# Sequence edits in a minibinder against a bacterial transferase

The target is a bacterial transferase.

Target sequence: MKKVLTYGTFDLLHHGHINLLKRAKALGDYLTVAVSTDEFNLGKGKVCTYPYEERAQILEAIRYVDKVIPESNWEQKIRDVQENDIDVFVIGDDWKGKFDFLKEYCQVVYLPRTEGISTTQIKETLSGQ

Starting binder, the initial baseline: SLENLTYPELKRAHRELRGATTNARVIELLDEAKELMKLLDKYNAAGDDEDDDEAFDLIAMAVQEGLAIEAAQ

In silico complex, binder last:
């Protein structure tokens, strides 16, 4: 069984998030998604529309997602790879090369974003009445 | 360990270390982290969630490495 890991906030899901999850799942058999907690996001200066528990619950319902774990701090990536027996780490290609330190532990794959959609555009549309 | 620092605290640690160090490798790490801070500030102002987690992680890693190098001198 080939296990895949990806990270994100996944607030206000859109088809770009679904495309990323589909592509990540296609790299293996079992997809774990690490979802940032509200406390971690607040410490980074970010406030989500949905609290962590709701974001995690929504992701667990997506057919490409097999497991959700919390992301509570910036240091947990190596531990998450090791403790969850991860074969493939997936991240957006804006960070190409920056997570190559994980290559000692697993395969690292950088995927392109879906252009033309963002959580910011969705939030602005909903609030722009 | 910097694992629980908020972004404002991380920016302060970066500024203090950048102002104190004469080590060329630490300067390089902190200048790279400064470029990532510009990106994170842009993403936070825009509310975009697709990229900001990774920038914060990379900034924190660079500051932690810089502090470790400085402490070993």

All structures and effects on binding described here are computed predictions, not measurements.

## Round 1

The edits are glutamate 3 to serine and leucine 58 to lysine; the binder is now predicted to bind the target far less readily. In the baseline, binder Glu3 lies against the like-charged target Glu75, and binder Leu58 rests on target Trp95, Lys98 and Phe99. The variant cannot be placed reliably. A lysine plausibly suits this aromatic, already positive patch poorly, although the edits are not separated.

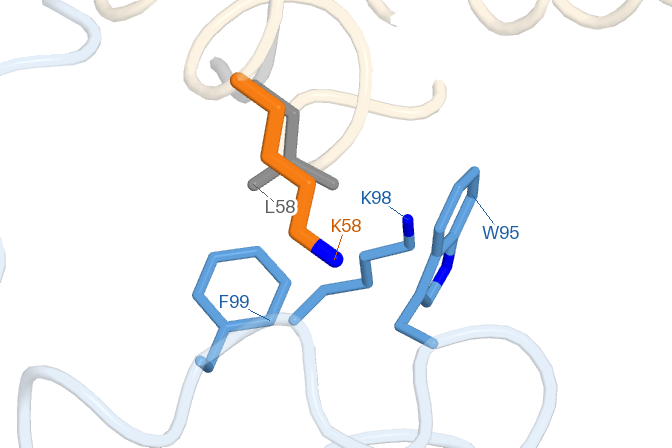
Leucine 58 to lysine, overlaid on the baseline pose near target Trp95, Lys98 and Phe99, with the old side chain gray, the new one orange and target residues blue. Here and below, any dashes link polar atoms that lie close in one sampled model; some don't hold up in repeat predictions, and the text doesn't count them.

## Round 2

After leucine 2 to valine and glycine 47 to leucine, the binder is expected to show a large loss in affinity relative to the baseline. The backbone of binder Leu2 originally hydrogen-bonds to target Trp74, while binder Gly47, in a loop, grazes target Thr119, Thr120 and Lys123. No dependable binding mode emerges for the variant. The loop may need glycine's small size or flexibility.

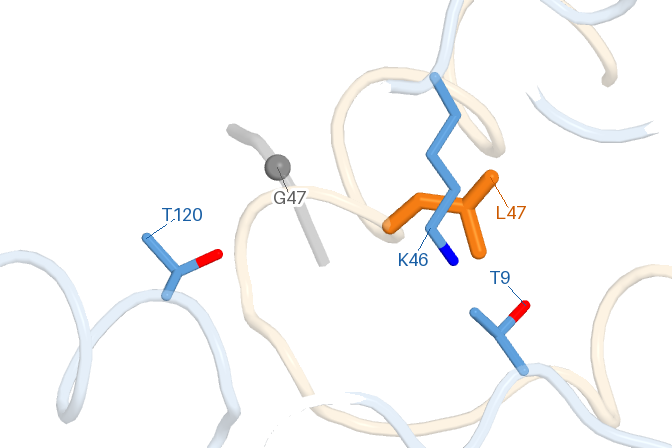
Glycine 47 to leucine, overlaid on the baseline pose near target Thr9, Lys46 and Thr120.

## Round 3

Against the baseline, glutamate 50 to tryptophan likely ties on predicted binding. Binder Glu50 hydrogen-bonds to target His14 and His17 and forms a salt bridge with Arg113. The tryptophan instead hydrogen-bonds to target Thr6 and the target Tyr7 backbone, and lies against Phe10, Leu20, Ile91 and Gly92. Elsewhere, binder Leu36 and Tyr43 gain contacts while Leu2, Asn44 and Leu58 lose some. The gains and losses appear to cancel, and the edit is not kept.

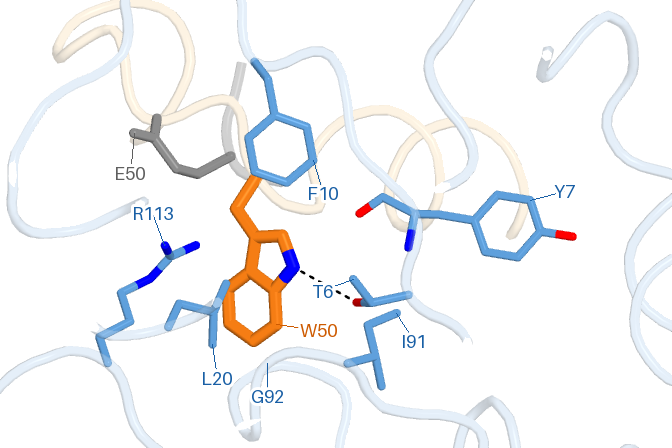
Glutamate 50 to tryptophan, with target Thr6, Tyr7, Phe10, Leu20, Ile91, Gly92 and Arg113.

## Round 4

The binder with leucine 2 to arginine and leucine 58 to phenylalanine is predicted to underperform the baseline. Its placement is uncertain, so the fate of the backbone bond to target Trp74 and the packing around target Trp95 and Phe99 is unknown. Phenylalanine keeps binder position 58 hydrophobic, which suggests that shape matters there, but the arginine could equally be responsible.

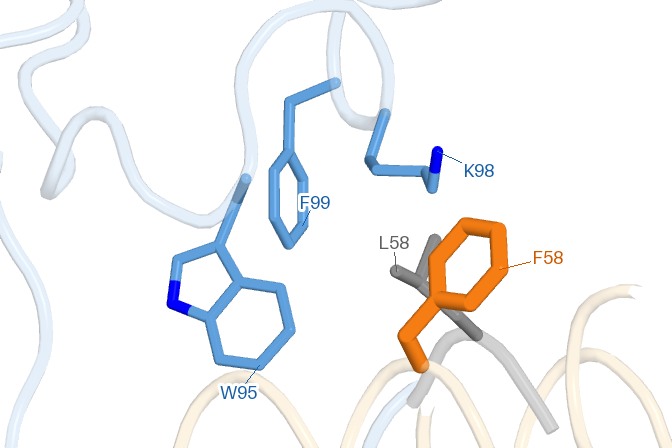
Leucine 58 to phenylalanine, with target Trp95, Lys98 and Phe99.

## Round 5

The complex between the target and the aspartate 57 to tyrosine variant is modelled as far less tight than the baseline complex. Binder Asp57 forms a salt bridge with target Lys77 and touches Trp74, despite lying near the acidic Glu71. The variant has no well-defined placement. Tyrosine cannot supply the salt bridge, and its ring may also be too large for the site.

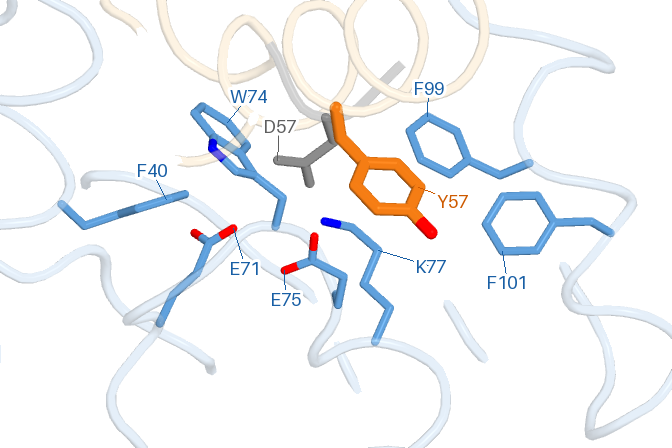
Aspartate 57 to tyrosine, with target residues including Glu71, Trp74 and Lys77.

## Round 6

Changing tyrosine 7 to glutamate and aspartate 49 to tyrosine is predicted to reduce affinity compared with the baseline. Binder Tyr7 leans on target Lys44 and shares a backbone hydrogen bond with Gly43. Binder Asp49 touches target Thr9 and hydrogen-bonds to Thr119 and the Asp11 backbone. The new contacts cannot be assigned; losing either the aromatic ring or the compact acid could explain the result.

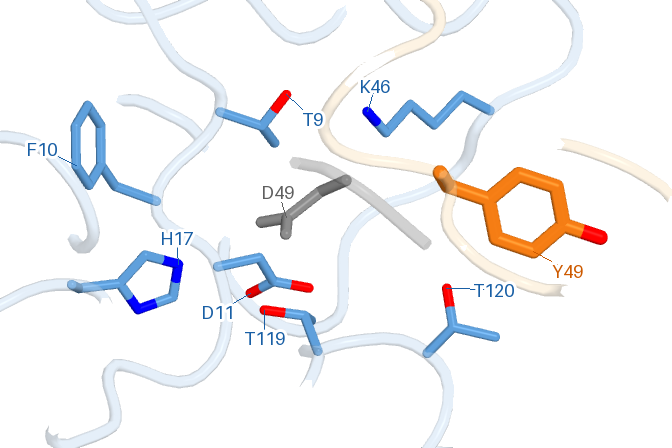
Aspartate 49 to tyrosine, with target residues including Thr9, Asp11, His17 and Thr119.

## Round 7

The edits are aspartate 49 to tyrosine and aspartate 57 to serine; the binder is now expected to bind less readily than the baseline. Its position on the target is unresolved. Both carboxylates are gone, one from beside target Thr119 and the other from beside target Lys77. Since serine is small, lost charge is a likelier cost than crowding at binder position 57, though the tyrosine confounds the comparison.

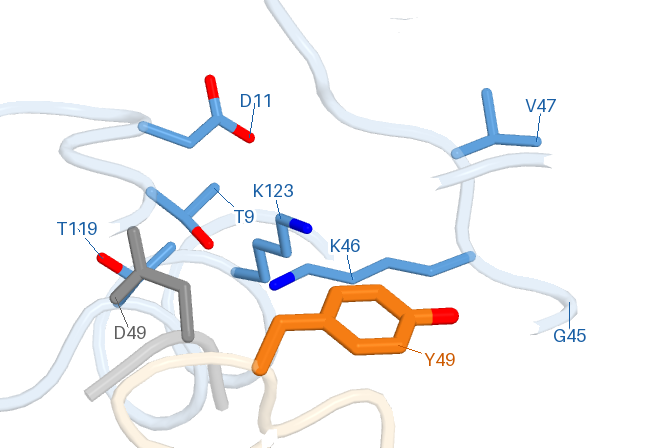
Aspartate 49 to tyrosine, with target residues including Thr9, Asp11, Lys46 and Thr119.

## Round 8

After glycine 47 to tyrosine, the binder shows a computed loss in affinity relative to the baseline. The glycine only skims the target around Thr120 and Lys123, and the tyrosine's contacts are uncertain. Because this edit stands alone and removes little direct contact, it suggests that the binder loop needs either the room or the backbone freedom that glycine provides.

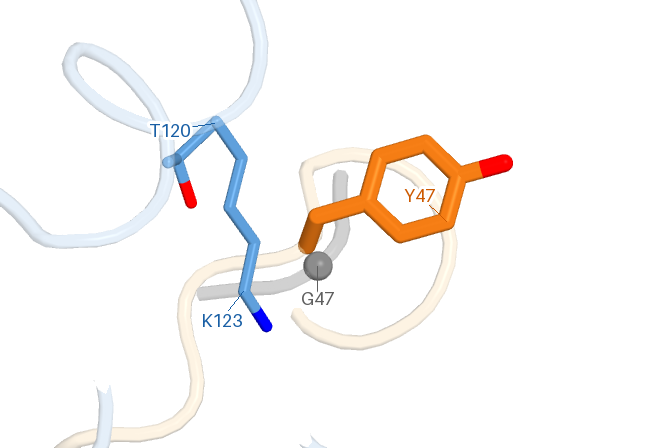
Glycine 47 to tyrosine, with target Thr120 and Lys123.

## Round 9

Against the baseline, aspartate 53 to arginine with phenylalanine 56 to glutamate likely loses heavily on predicted binding. Binder Asp53 hydrogen-bonds to target Thr9 and pairs with Lys44, while binder Phe56 nestles against target Phe40, Lys44 and Trp74. No reliable arrangement is obtained for the variant. Reversing a charge beside a lysine and placing an acid among aromatic rings are both plausible costs.

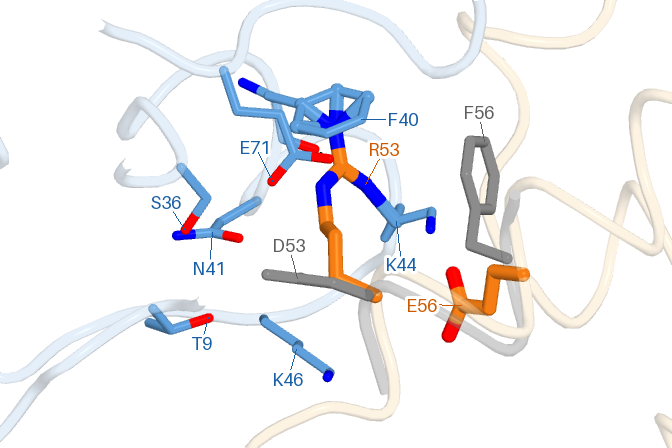
Aspartate 53 to arginine and phenylalanine 56 to glutamate, with target residues including Thr9, Phe40, Lys44 and Lys46.

## Round 10

The binder with glutamate 3 to serine and aspartate 57 to tyrosine is expected to underperform the baseline. Serine removes a like charge near target Glu75, while tyrosine again removes the partner of target Lys77. The predicted loss is smaller than with the tyrosine alone, perhaps because repulsion is relieved, but the variant's placement is too uncertain to confirm this.

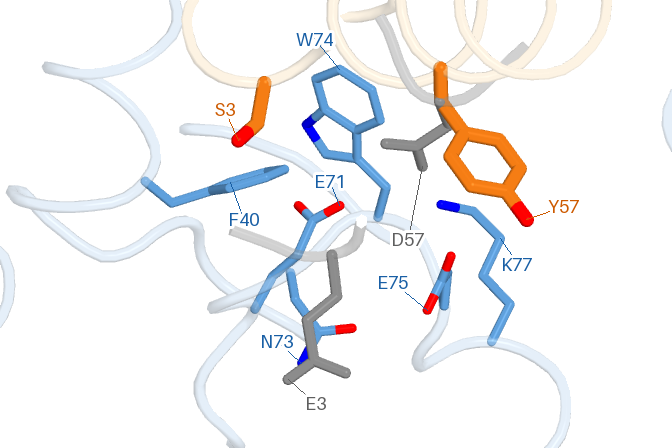
Aspartate 57 to tyrosine and glutamate 3 to serine, with target residues including Glu71, Trp74, Glu75 and Lys77.

## Round 11

The complex with the variant carrying leucine 40 to phenylalanine and glutamate 54 to proline is modelled as far tighter than the baseline complex. Binder Leu40 has no consistent target contact, whereas the phenylalanine reaches target Lys44. Proline meets the same target residues as the glutamate, Ile91, Trp95 and Phe99, presumably without the cost of burying a charge among them.

Elsewhere, binder Asp51 gains a hydrogen bond to target Trp95, while binder Tyr7, Asn44 and Asp49 give up interactions with target Lys44 or Asp11. Neither edit can be credited alone, and both enter the baseline.

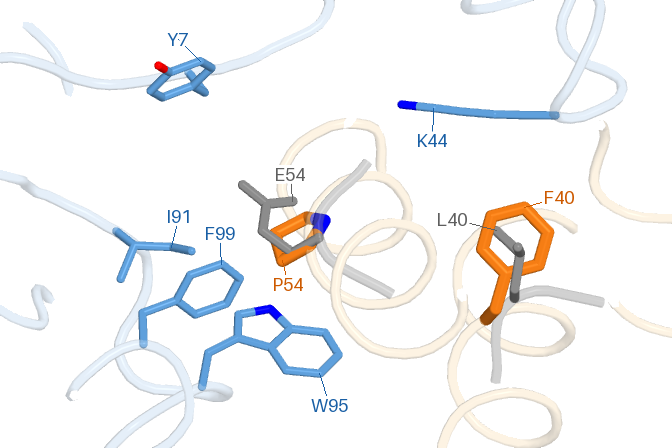
Glutamate 54 to proline and leucine 40 to phenylalanine, with target Tyr7, Lys44, Ile91, Trp95 and Phe99.

## Round 12

Changing glycine 47 to asparagine and proline 54 to phenylalanine is predicted to reduce affinity compared with the new baseline. There, the binder Gly47 backbone hydrogen-bonds to target Thr120; asparagine loses this bond and merely brushes target Lys46. Phenylalanine keeps proline's partners and adds target Tyr7 and Lys77. Binder Tyr7 and Asp49 also gain contacts, but binder Asp53 loses a salt bridge to target Lys46. The lost polar interactions may outweigh the added contacts, and neither edit is kept.

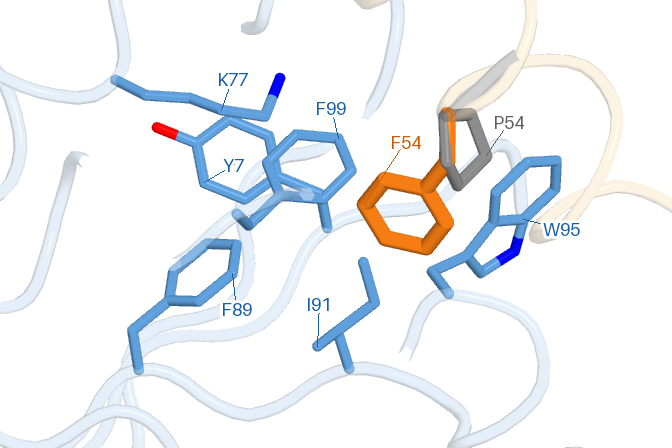
Proline 54 to phenylalanine, with target Tyr7, Lys77, Phe89, Ile91, Trp95 and Phe99.

## Round 13

The edit is asparagine 44 to methionine; the binder is now predicted to bind more readily than the baseline. Binder Asn44 makes only glancing contact with target Lys44, Gly45 and Lys46, whereas methionine settles against the latter two. Its longer, flexible, nonpolar side chain probably fits this target loop better. Binder Glu50 gains a salt bridge to target Arg113, while binder Leu39 and Phe40 lose contact with target Trp95 and Lys44, respectively. The edit is carried forward.

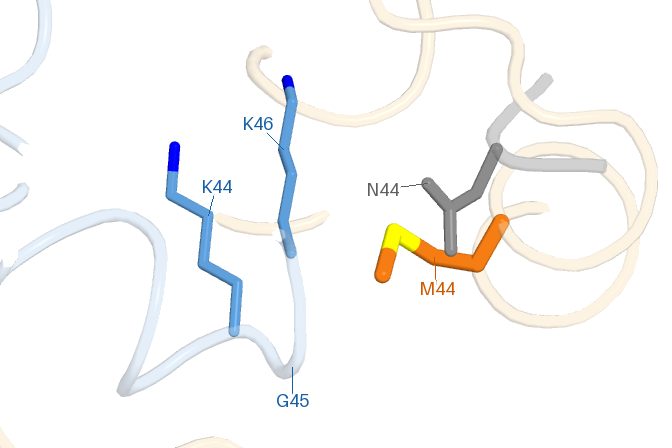
Asparagine 44 to methionine, with target Lys44, Gly45 and Lys46.

## Round 14

After aspartate 51 to glycine and aspartate 52 to serine, the binder shows a computed gain in affinity over the baseline. Binder Asp51 bonds with target Trp95 and Arg113 but sits near the like-charged Asp94; glycine scarcely contacts the target. Binder Ser52 replaces a salt bridge to target Lys46 with a hydrogen bond, and binder Asp49 now pairs with that lysine.

Binder Phe40 regains target Lys44, while binder Glu50 loses its bridge to target Arg113. Thinning this crowded acidic stretch may relieve repulsion, although the individual contributions are unknown. Both edits join the baseline.

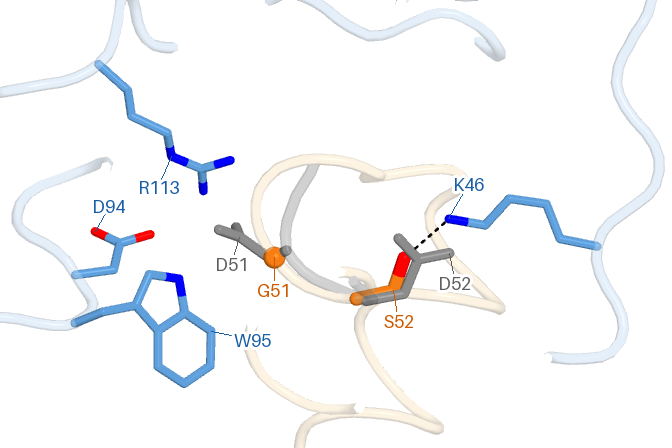
Aspartate 51 to glycine and aspartate 52 to serine, with target Lys46, Asp94, Trp95 and Arg113.

## Round 15

Against the baseline, leucine 2 to valine likely ties on predicted binding. Binder Leu2 now only grazes target Trp74, whereas valine contacts Trp74 and Glu75 and hydrogen-bonds to the latter through its backbone. These additions bring no evident benefit, and leucine stays. The tie points to the glycine 47 edit as the likelier cause of the loss in round 2, although the baselines differ.

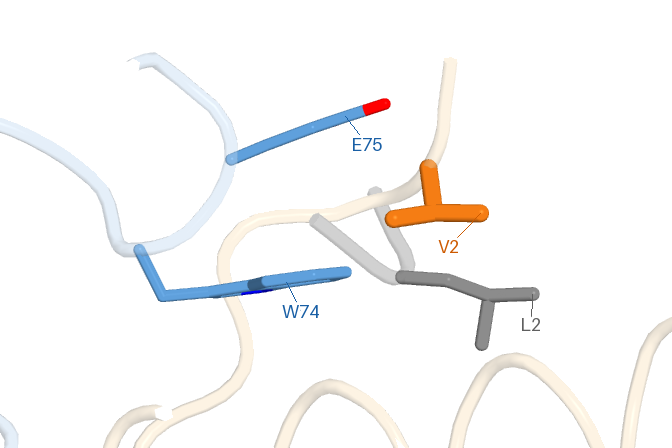
Leucine 2 to valine, with target Trp74 and Glu75.

## Round 16

The binder with aspartate 48 to glutamate and leucine 58 to glycine is predicted to fall far short of the baseline. Either acid at binder position 48 forms a salt bridge with target Arg113, but glycine loses leucine's hold on target Trp95, Lys98 and Phe99. That loss, along with glycine's tendency to destabilize helices, is the likelier cause, though it is not isolated. Neither edit is kept.

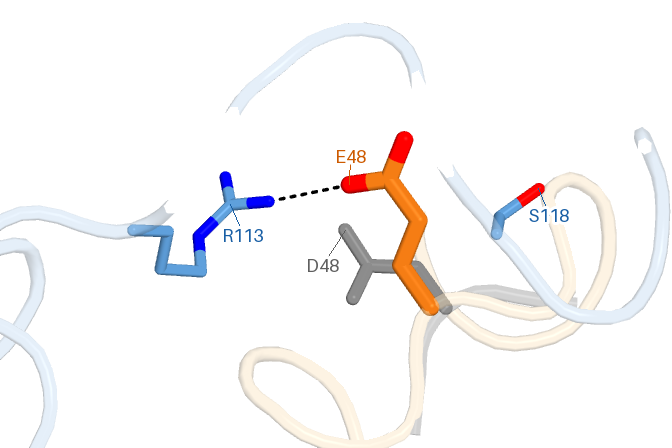
Aspartate 48 to glutamate, with target Arg113 and Ser118.

## Final design and target preferences

The best design comes from round 14 and is predicted to bind far better than the start, with a confidently modelled interface. It carries leucine 40 to phenylalanine, asparagine 44 to methionine, aspartate 51 to glycine, aspartate 52 to serine and glutamate 54 to proline.

Final binder: SLENLTYPELKRAHRELRGATTNARVIELLDEAKELMKLFDKYMAAGDDEGSDPAFDLIAMAVQEGLAIEAAQ

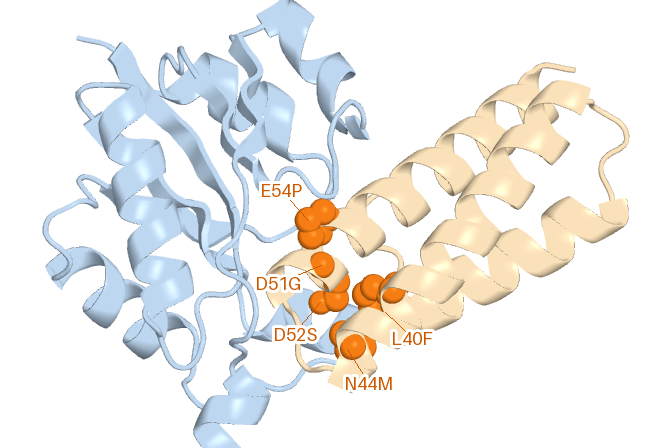
The whole final complex, with the target pale blue, the binder pale orange and side chains that differ from the start as orange spheres.

The predictions favor a largely nonpolar face on the binder's third helix: Pro54 and Leu58 against target Trp95 and Phe99, Phe56 against target Phe40, and Met61 against target Trp74. On the second helix, they favor hydrophobic Phe40 and Met44 along target Lys44 to Lys46.

They also favor acids with positive partners: binder Asp48 with target Arg113, binder Asp49 and Asp53 at the target Lys44 and Lys46 patch, and binder Asp57 with target Lys77. At binder positions 51 and 52, however, a small, neutral pair is preferred to two more acids.

Single edits argue against tyrosine in place of binder Gly47 or Asp57, and every other variant altering those residues also fares worse. Paired edits caution, less directly, against replacing binder Leu58, Asp49, Asp53 or Phe56, and against burying charge in the target's aromatic patches.